User: Here is the target, a cupin type-2 domain-containing protein from Alphaproteobacteria: MTKHSTGYVHHKAKNAIWEQGFREYFEYRDLELGNATNGGHYAQVIRAKKAFTGGTGHHAHNVPFHWTYILKGWIEFDFKGVGVTKLEAGDCQYMPEGCHHELMACSDDLEMIEMYSPGEIGDIKIPDWRK

And here is the starting design, a 68-residue minibinder: GLTAEQFLAAIKQMKQPKAKEAFVRATMAQLTPEQRKEFPSRAKEAPGLSDQTYRLVLRGDREAKQAQ

Here is the predicted structure of the unmutated complex.
């Protein structure tokens, strides 16, 4: 019986690969959860390359589970129906499916964990906020 | 050939991360110069495309440029 054939993964921090995403002020570190769970879940670390101030419009996520935990620095969101929220190191938040939000600002040392499920096997839908 | 719209529709529907990565890499490697400008630009604007999948497109573009 091969007990590790069930998909145990140890992602070591020293092997981190940071990639630029769609936002120029963020880099992303894939935590291998997507591959480990065959797309069932996704997790990444997001870090700031520089401070950001200035909203860019409202967005929403089309996943039933979306969770973040702030490791360093701070980040501000404006949530429809809630208002502006500042998350600091040690804080976490849950975003329900379809929650309209806007990234307003972040510190230049921001680092946070983001998790969502399903793990986006090409099917994460983001509603058009201008409708 | 594959249009940007068809490419984006395909990767949005792919459920297996490794298969999606392979498909993106193979597709980007065969694009014409015009398509190499178009596909990443369209991906950045695509509704419902995750940042995670967009990063695969960017990686494929970089690899295609280095191979040429």
């Amino acid at each position: 019986m091969t007990k590790h054939s069930t998909g145990y993964v140890h992602h070591k921090a020293k092997n981190a690969i940071w990639e630029q995403g769609f936002r120029e002020y963020f880099e992303y570190r894939d935590l291998e959860l997507g591959n480990a769970t065959n797309g069932g879940h996704y997790a990444q670390v997001i870090r700031a390359k520089k401070a950001f101030t200035g909203g860019t419009g409202h967005h929403a996520h089309n996943v039933p589970f979306h969770w973040t935990y702030i490791l360093k620095g701070w980040i501000e969101f404006d949530f429809k129906g809630v208002g502006v929220t500042k998350l600091e190191a040690g804080d976490c938040q849950y975003m329900p499916e379809g929650c309209h939000h806007e990234l307003m600002a972040c510190s230049d040392d921001l680092e946070m964990i983001e998790m969502y499920s399903p793990g986006e096997i090409g099917d994460i839908k983001i509603p058009d906020w201008r409708k | 050939g594959l249009t940007a719209e068809q490419f984006l529709a395909a990767i949005k529907q792919m459920k297996q991360p490794k298969a999606k990565e392979a498909f993106v890499r193979a597709t980007m490697a065969q694009l014409t110069p015009e398509q190499r400008k178009e596909f990443p630009s369209r991906a950045k604007e695509a509704p419902g495309l995750s940042d995670q999948t967009y990063r695969l497109v960017l990686r494929g573009d970089r690899e295609a440029k280095q191979a040429q």

Where do they meet?

Advisor: Mainly along the binder's helix 4, which faces the target's loop from Glu19 to Phe22, its strand residues Tyr28, Tyr42, Gln44 and Tyr116, and Gly119 and Glu120. The start of binder helix 2 lies by target Asn38. All structures here are modeled, so every effect on binding is a prediction.

User: The first round puts serine in place of the binder's Gly48 and aspartate in place of Ser50. What happens?

Advisor: Both are loop residues: Gly48 has no lasting target contact, and Ser50 hydrogen-bonds to target Glu120. The variant is expected to be a much weaker binder, with no reliable placement. Aspartate may repel Glu120, though losing glycine's flexibility could also matter.

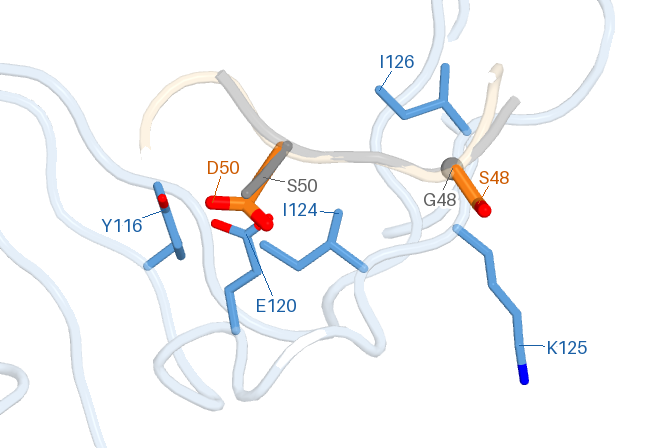
Ser48 and Asp50 overlaid on the incumbent's pose near target Glu120, with old side chains gray, new ones orange and target residues blue. In every panel, a dashed line is a polar contact in that particular model; the discussion ignores those that don't recur across predictions.

User: What about tyrosine in place of Pro17 and serine in place of Gln30?

Advisor: In helix 2, Pro17 rests against target Asn38 and Gly39, while Gln30 is off the interface. This design is expected to be a stronger binder and becomes the incumbent, the best so far. Tyr17 also reaches target Gly34, Asn35 and Tyr42, and its backbone bonds to Asn38. Binder Lys18 and Glu21 join this patch, though some helix 4 contacts lapse. The ring's wider coverage probably helps, but neither edit is tested alone.

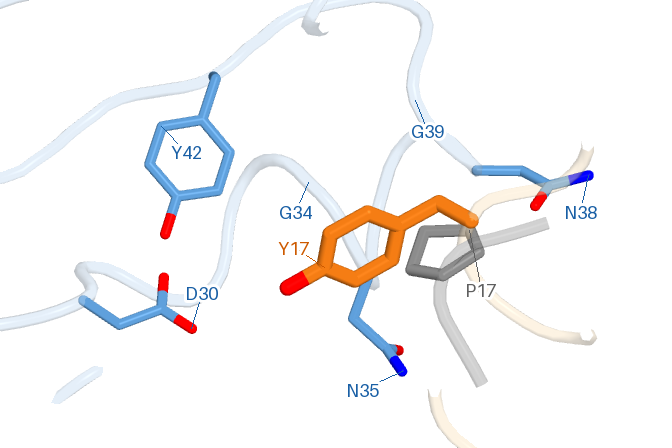
Tyrosine replacing Pro17 among target Gly34, Asn35, Asn38, Gly39 and Tyr42.

User: Methionine in place of Gln16, glutamate in place of Lys20 and isoleucine in place of Arg62?

Advisor: Loop residue Gln16 hydrogen-bonds to target Asn38. Lys20 in helix 2 and Arg62 in helix 4 form salt bridges with target Glu120 and Glu19, respectively. A much weaker binder is expected, without a dependable pose. Reversing the charge facing Glu120 is a plausible cause.

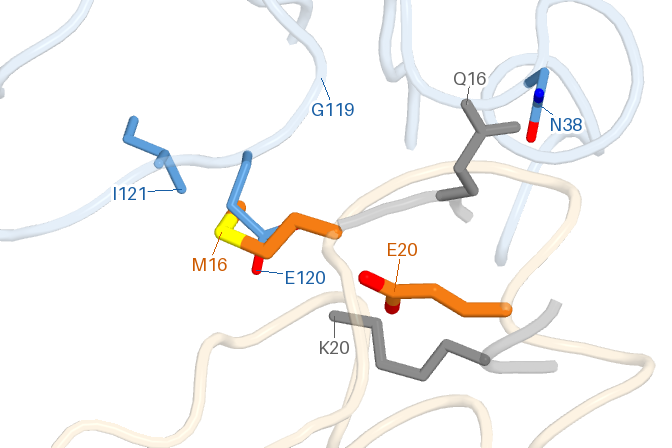
Met16 and Glu20 overlaid on the incumbent's pose near target Asn38 and Glu120.

User: And alanine in place of Gln52?

Advisor: This helix 4 glutamine lies against target Tyr42 and hydrogen-bonds to Tyr116 and the Gly119 backbone. The edit is expected to make a weaker binder. Alanine still touches Tyr42 but loses those bonds, suggesting that the amide earns its place.

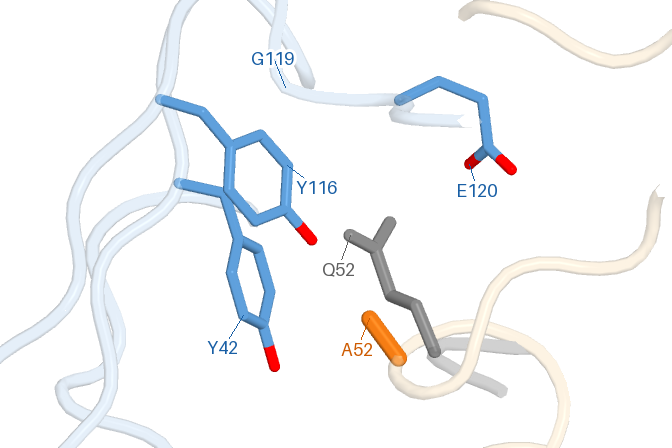
Alanine replacing Gln52 beside target Tyr42, Tyr116 and Gly119.

User: How about tyrosine in place of Leu58 and lysine in place of Arg59?

Advisor: On helix 4, Leu58 grazes target Gln20, and Arg59 forms salt bridges with target Glu19 and Asp30. The pair is expected to give a much weaker binder, and no convincing complex emerges. Lysine keeps the charge but may not span the acids as arginine can; tyrosine's bulk could also interfere.

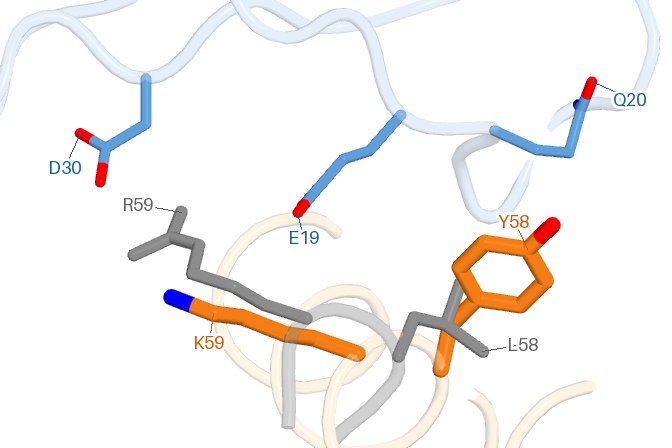
Tyr58 and Lys59 near target Glu19, Gln20 and Asp30.

User: What does alanine in place of Arg59 do alone?

Advisor: It removes the side chain linking target Glu19 and Asp30. The result is expected to be a much weaker binder, its position uncertain. That points to this charge pairing as an anchor.

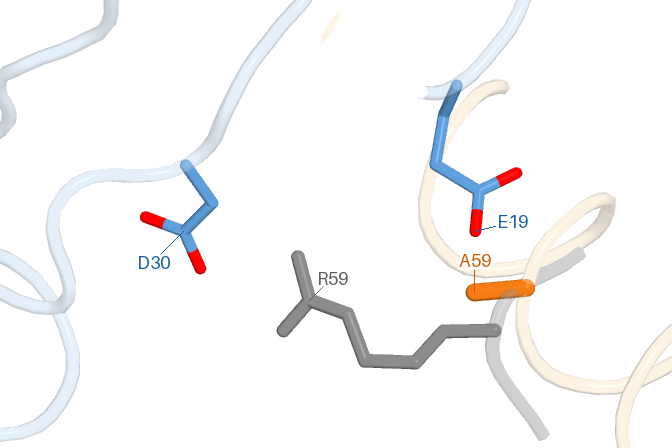
Alanine replacing Arg59 opposite target Glu19 and Asp30.

User: Phenylalanine in place of Arg55?

Advisor: Arg55 extends from helix 4 along target Gln20, Gly21 and Tyr28 and hydrogen-bonds to Gln44. Expect a much weaker binder, with no settled pose. A rigid ring may fit poorly where a flexible chain lay, and it cannot make that bond.

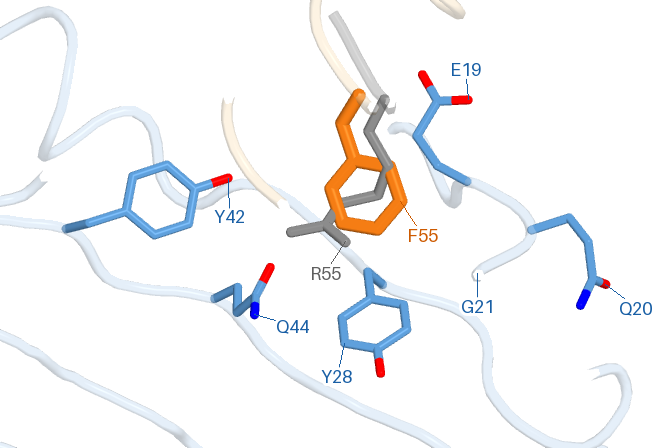
Phenylalanine replacing Arg55 near target Gly21, Tyr28 and Gln44.

User: Tyrosine in place of Gln16, leucine in place of Lys18 and threonine in place of Glu21?

Advisor: Gln16 and the Lys18 backbone hydrogen-bond to target Asn38, while Lys18 touches target Asn35 and Glu21 bonds to it. Together the edits are expected to yield a much weaker binder. Leu18 still touches both asparagines, but those bonds vanish and Tyr17 loses its hold there too. Tyr16 only brushes target Glu120. The polar network seems to matter.

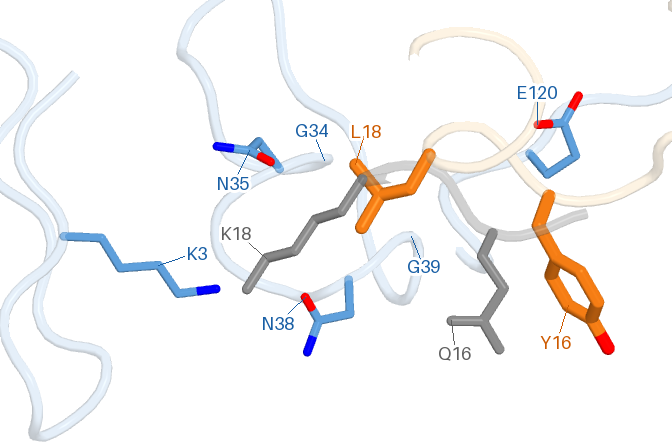
Tyr16 and Leu18 near target Asn35, Asn38 and Glu120.

User: Asparagine in place of Gln52 with methionine in place of Arg55?

Advisor: Gln52 bonds to target Tyr116 and Gly119, and Arg55 lies along Tyr28 and bonds to Gln44. This variant is expected to be a comparable binder, so the incumbent stays. Asn52 keeps the Gly119 bond and Tyr42 contact, while Met55 touches target Glu19 and Tyr28. A long, flexible chain at 55 can apparently serve without a charge, at least alongside Asn52.

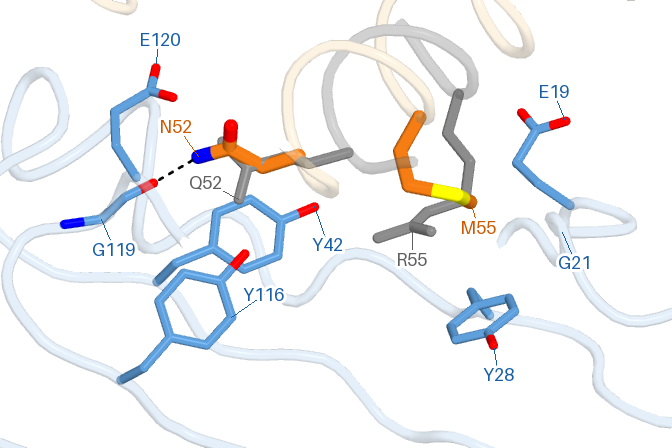
Asn52 and Met55 near target Glu19, Tyr28, Tyr42 and Gly119.

User: Alanine in place of Asp51 and glutamine in place of Arg62?

Advisor: Asp51, early in helix 4, sits against target Gly21 and Phe22 and hydrogen-bonds to the Phe22 backbone; Arg62 pairs with target Glu19. The design is expected to be a much weaker binder and finds no clear placement. Either loss could be responsible.

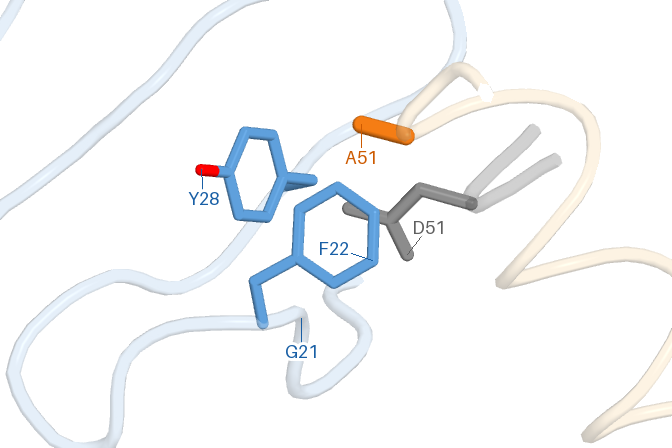
Alanine replacing Asp51 near target Gly21, Phe22 and Tyr28.

User: And only valine in place of Arg62?

Advisor: That gives up its salt bridge to target Glu19. The variant is expected to be about as strong a binder, and the incumbent remains. Valine makes no lasting contact, but binder Arg55 now pairs with Glu19, perhaps compensating. This makes Asp51 the likelier cause in the previous round.

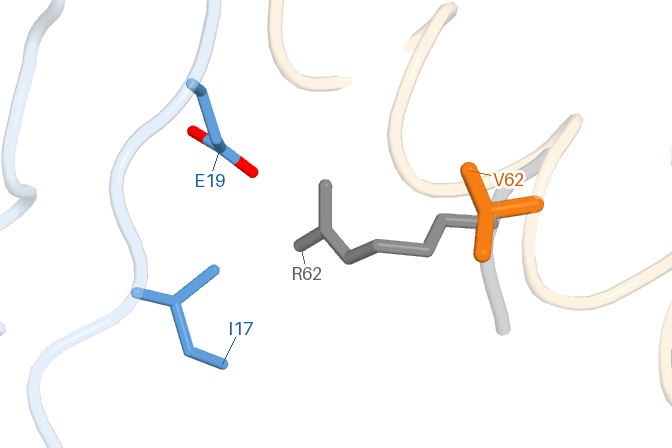
Valine replacing Arg62 near target Ile17 and Glu19.

User: Serine in place of Tyr17, asparagine in place of Thr53 and glutamine in place of Arg55?

Advisor: Tyr17 covers the target's Asn35 and Asn38 patch. In helix 4, Thr53 skims target Glu120 and Arg55 runs along Gly21 and Tyr28. A much weaker binder is expected, with no trustworthy arrangement. Shrinking side chains at both patches may remove too much contact.

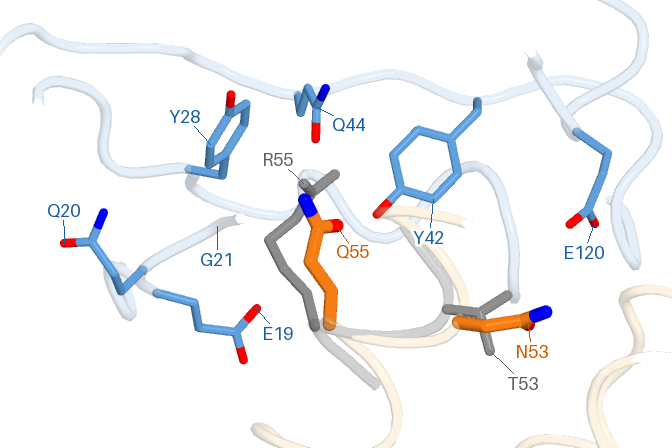
Asn53 and Gln55 overlaid on the incumbent's pose near target Tyr28, Gln44 and Glu120.

User: Valine in place of Pro40?

Advisor: Pro40 is in helix 3, off the interface. The edit is expected to make a stronger binder, and this becomes the incumbent. Valine makes no contact either, and binder Lys44 eases away from target Phe22. The contacts don't explain the gain; replacing proline might steady the helix.

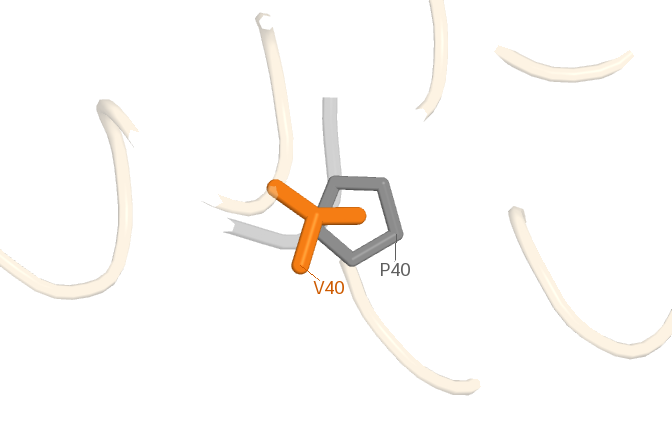
Valine replacing Pro40, with no target residue close enough to draw.

User: Phenylalanine in place of Lys18, and methionine in place of both Asp51 and Arg59?

Advisor: Lys18 meets target Asn35 and Asn38, Asp51 now bonds to target Tyr28 as well as Phe22, and Arg59 bridges Glu19 and Asp30. This is expected to be a much weaker binder, lacking a credible pose. Nonpolar side chains cannot supply those polar links, and losing Arg59 may be enough alone.

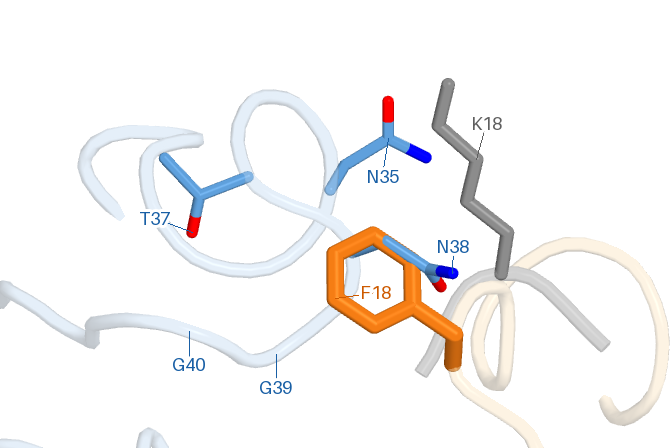
Phenylalanine replacing Lys18, overlaid on the incumbent's pose near target Asn35 and Asn38.

User: Arginine in place of Gln13?

Advisor: Gln13, in helix 1, doesn't engage the target. An equally strong binder is expected, roughly, so the incumbent stands. Arginine finds no partner either, which suggests that added charge needs an acid within reach.

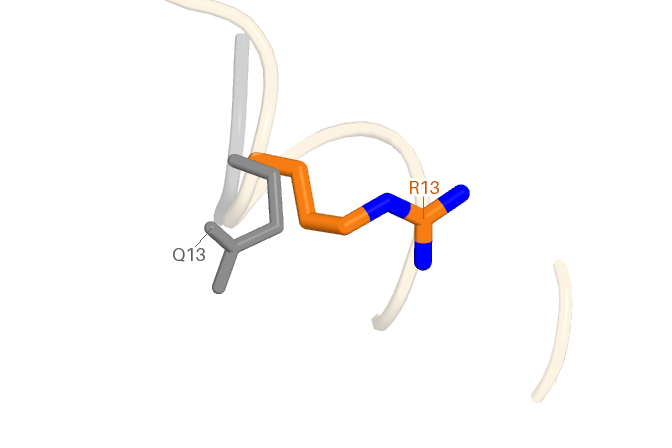
Arginine replacing Gln13, with no target residue near enough to show.

User: Glutamate in place of Arg55?

Advisor: Arg55 still lines target Gln20, Gly21 and Tyr28 and bonds to Gln44. With glutamate, the design is expected to be a much weaker binder, and its placement is unresolved. The shorter, negative side chain is probably repelled by nearby target Glu19.

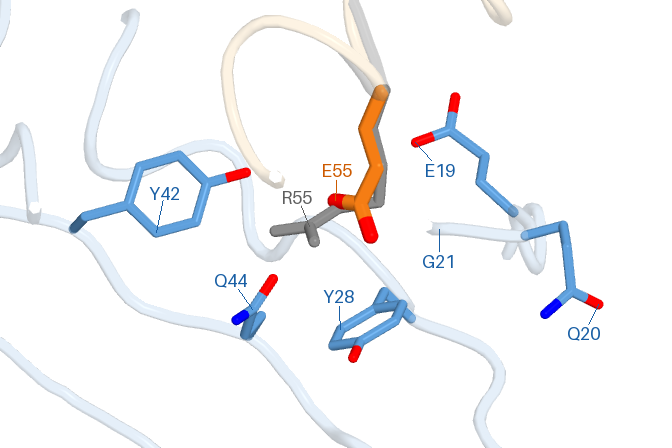
Glutamate replacing Arg55 near target Glu19, Tyr28 and Gln44.

User: Alanine in place of Thr53, lysine in place of Leu58 and alanine in place of Gln66?

Advisor: All are in helix 4. Thr53 currently hydrogen-bonds to target Glu120, Leu58 just reaches target Gln20, and Gln66 is free. The combination is expected to be a stronger binder and takes over as incumbent. Lys58 bonds to the Gln20 backbone, Arg55 gains contact with target Glu19, and neither alanine engages the target. The new bond may help, as may alanine's preference for helices, but the contributions can't be separated.

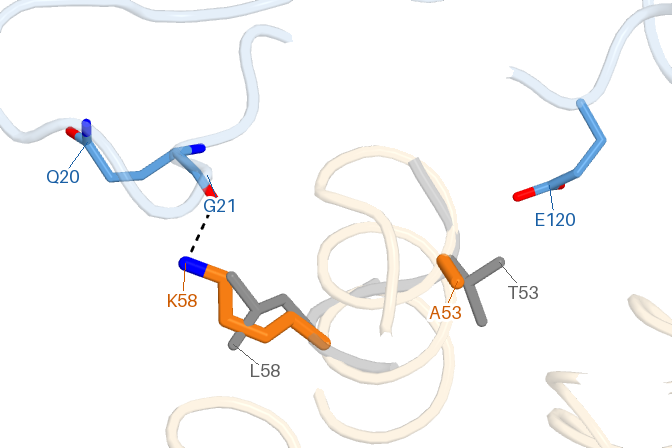
Ala53 and Lys58 near target Gln20, Gly21 and Glu120.

User: Proline in place of Ala43, glutamate in place of Lys44 and asparagine in place of Arg62?

Advisor: Ala43 and Lys44, in helix 3, lightly touch target Phe22, while Arg62 pairs with target Glu19. These edits are expected to produce a much weaker binder. Pro43 rests on Phe22, but Glu44 and Asn62 make no lasting contact. Since valine is tolerated at 62, proline distorting helix 3 or the charge reversal at 44 seems the likelier cause.

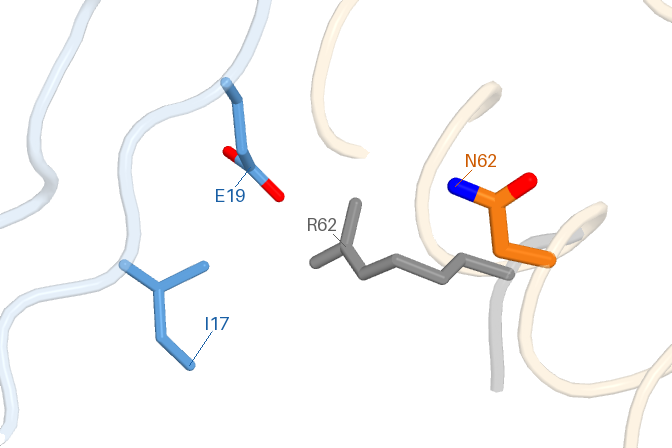
Asparagine replacing Arg62 near target Ile17 and Glu19.

User: Asparagine in place of Arg55?

Advisor: Arg55 now spans target Glu19 to Gly21, touches Tyr28 and bonds to Gln44. Here a much weaker binder is expected. Asparagine reaches only Tyr28, while Asp51 loses its bond to the Phe22 backbone and Arg59 its bridge to Glu19. It seems too short, loosening its neighbors' hold as well.

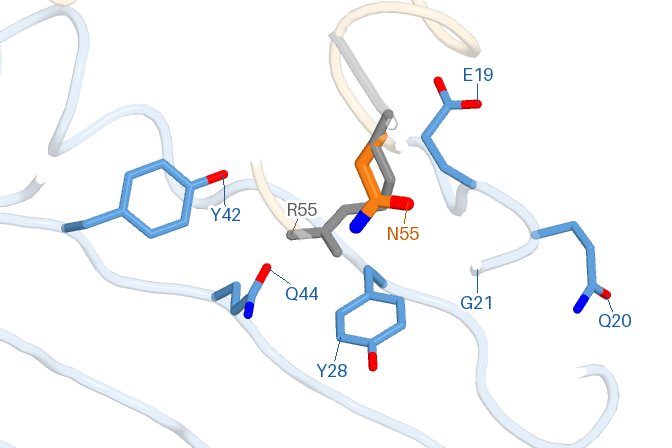
Asparagine replacing Arg55 near target Glu19, Tyr28 and Gln44.

User: Which design is best overall?

Advisor: The incumbent carrying Tyr17, Ser30, Val40, Ala53, Lys58 and Ala66. It is expected to be a much stronger binder than the start, with a confidently modeled interface.

Its sequence is: GLTAEQFLAAIKQMKQYKAKEAFVRATMASLTPEQRKEFVSRAKEAPGLSDQAYRLVKRGDREAKAAQ

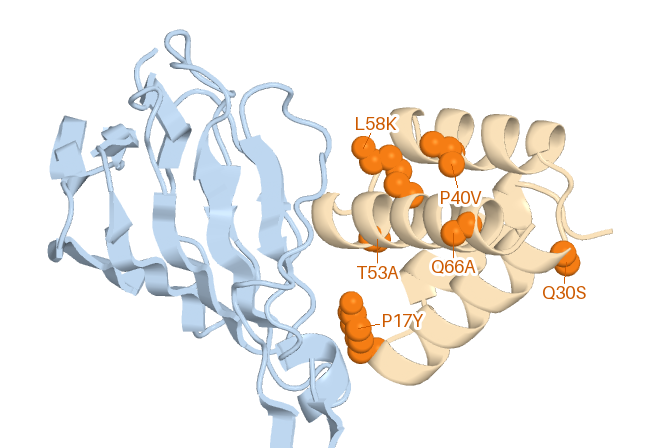
The final complex, target pale blue and binder pale orange, with side chains that differ from the start as orange spheres.

User: So what does this target want from a binder?

Advisor: The predictions favor a helix 4 with arginine at 59 for target Glu19 and Asp30, and a long, flexible side chain at 55 along Tyr28: arginine, or methionine in the one pairing tried. They favor an amide at 52 for the target's Gly119 backbone and, less directly, aspartate at 51 and lysine at 58 for the backbone of Phe22 and Gln20.

In helix 2, the favored arrangement is tyrosine at 17 with polar neighbors facing target Asn35 and Asn38, although that evidence comes from combined edits. Binder Lys20 and Ser50 complement target Glu120, Tyr54 covers target Gly21 and Phe22, and valine is preferred to proline at 40. Arg62 appears replaceable.

The predictions argue against acids facing target Glu19 or Glu120, short or aromatic side chains at 55, alanine at 52 or 59, and stripping the polar groups around the target's asparagines.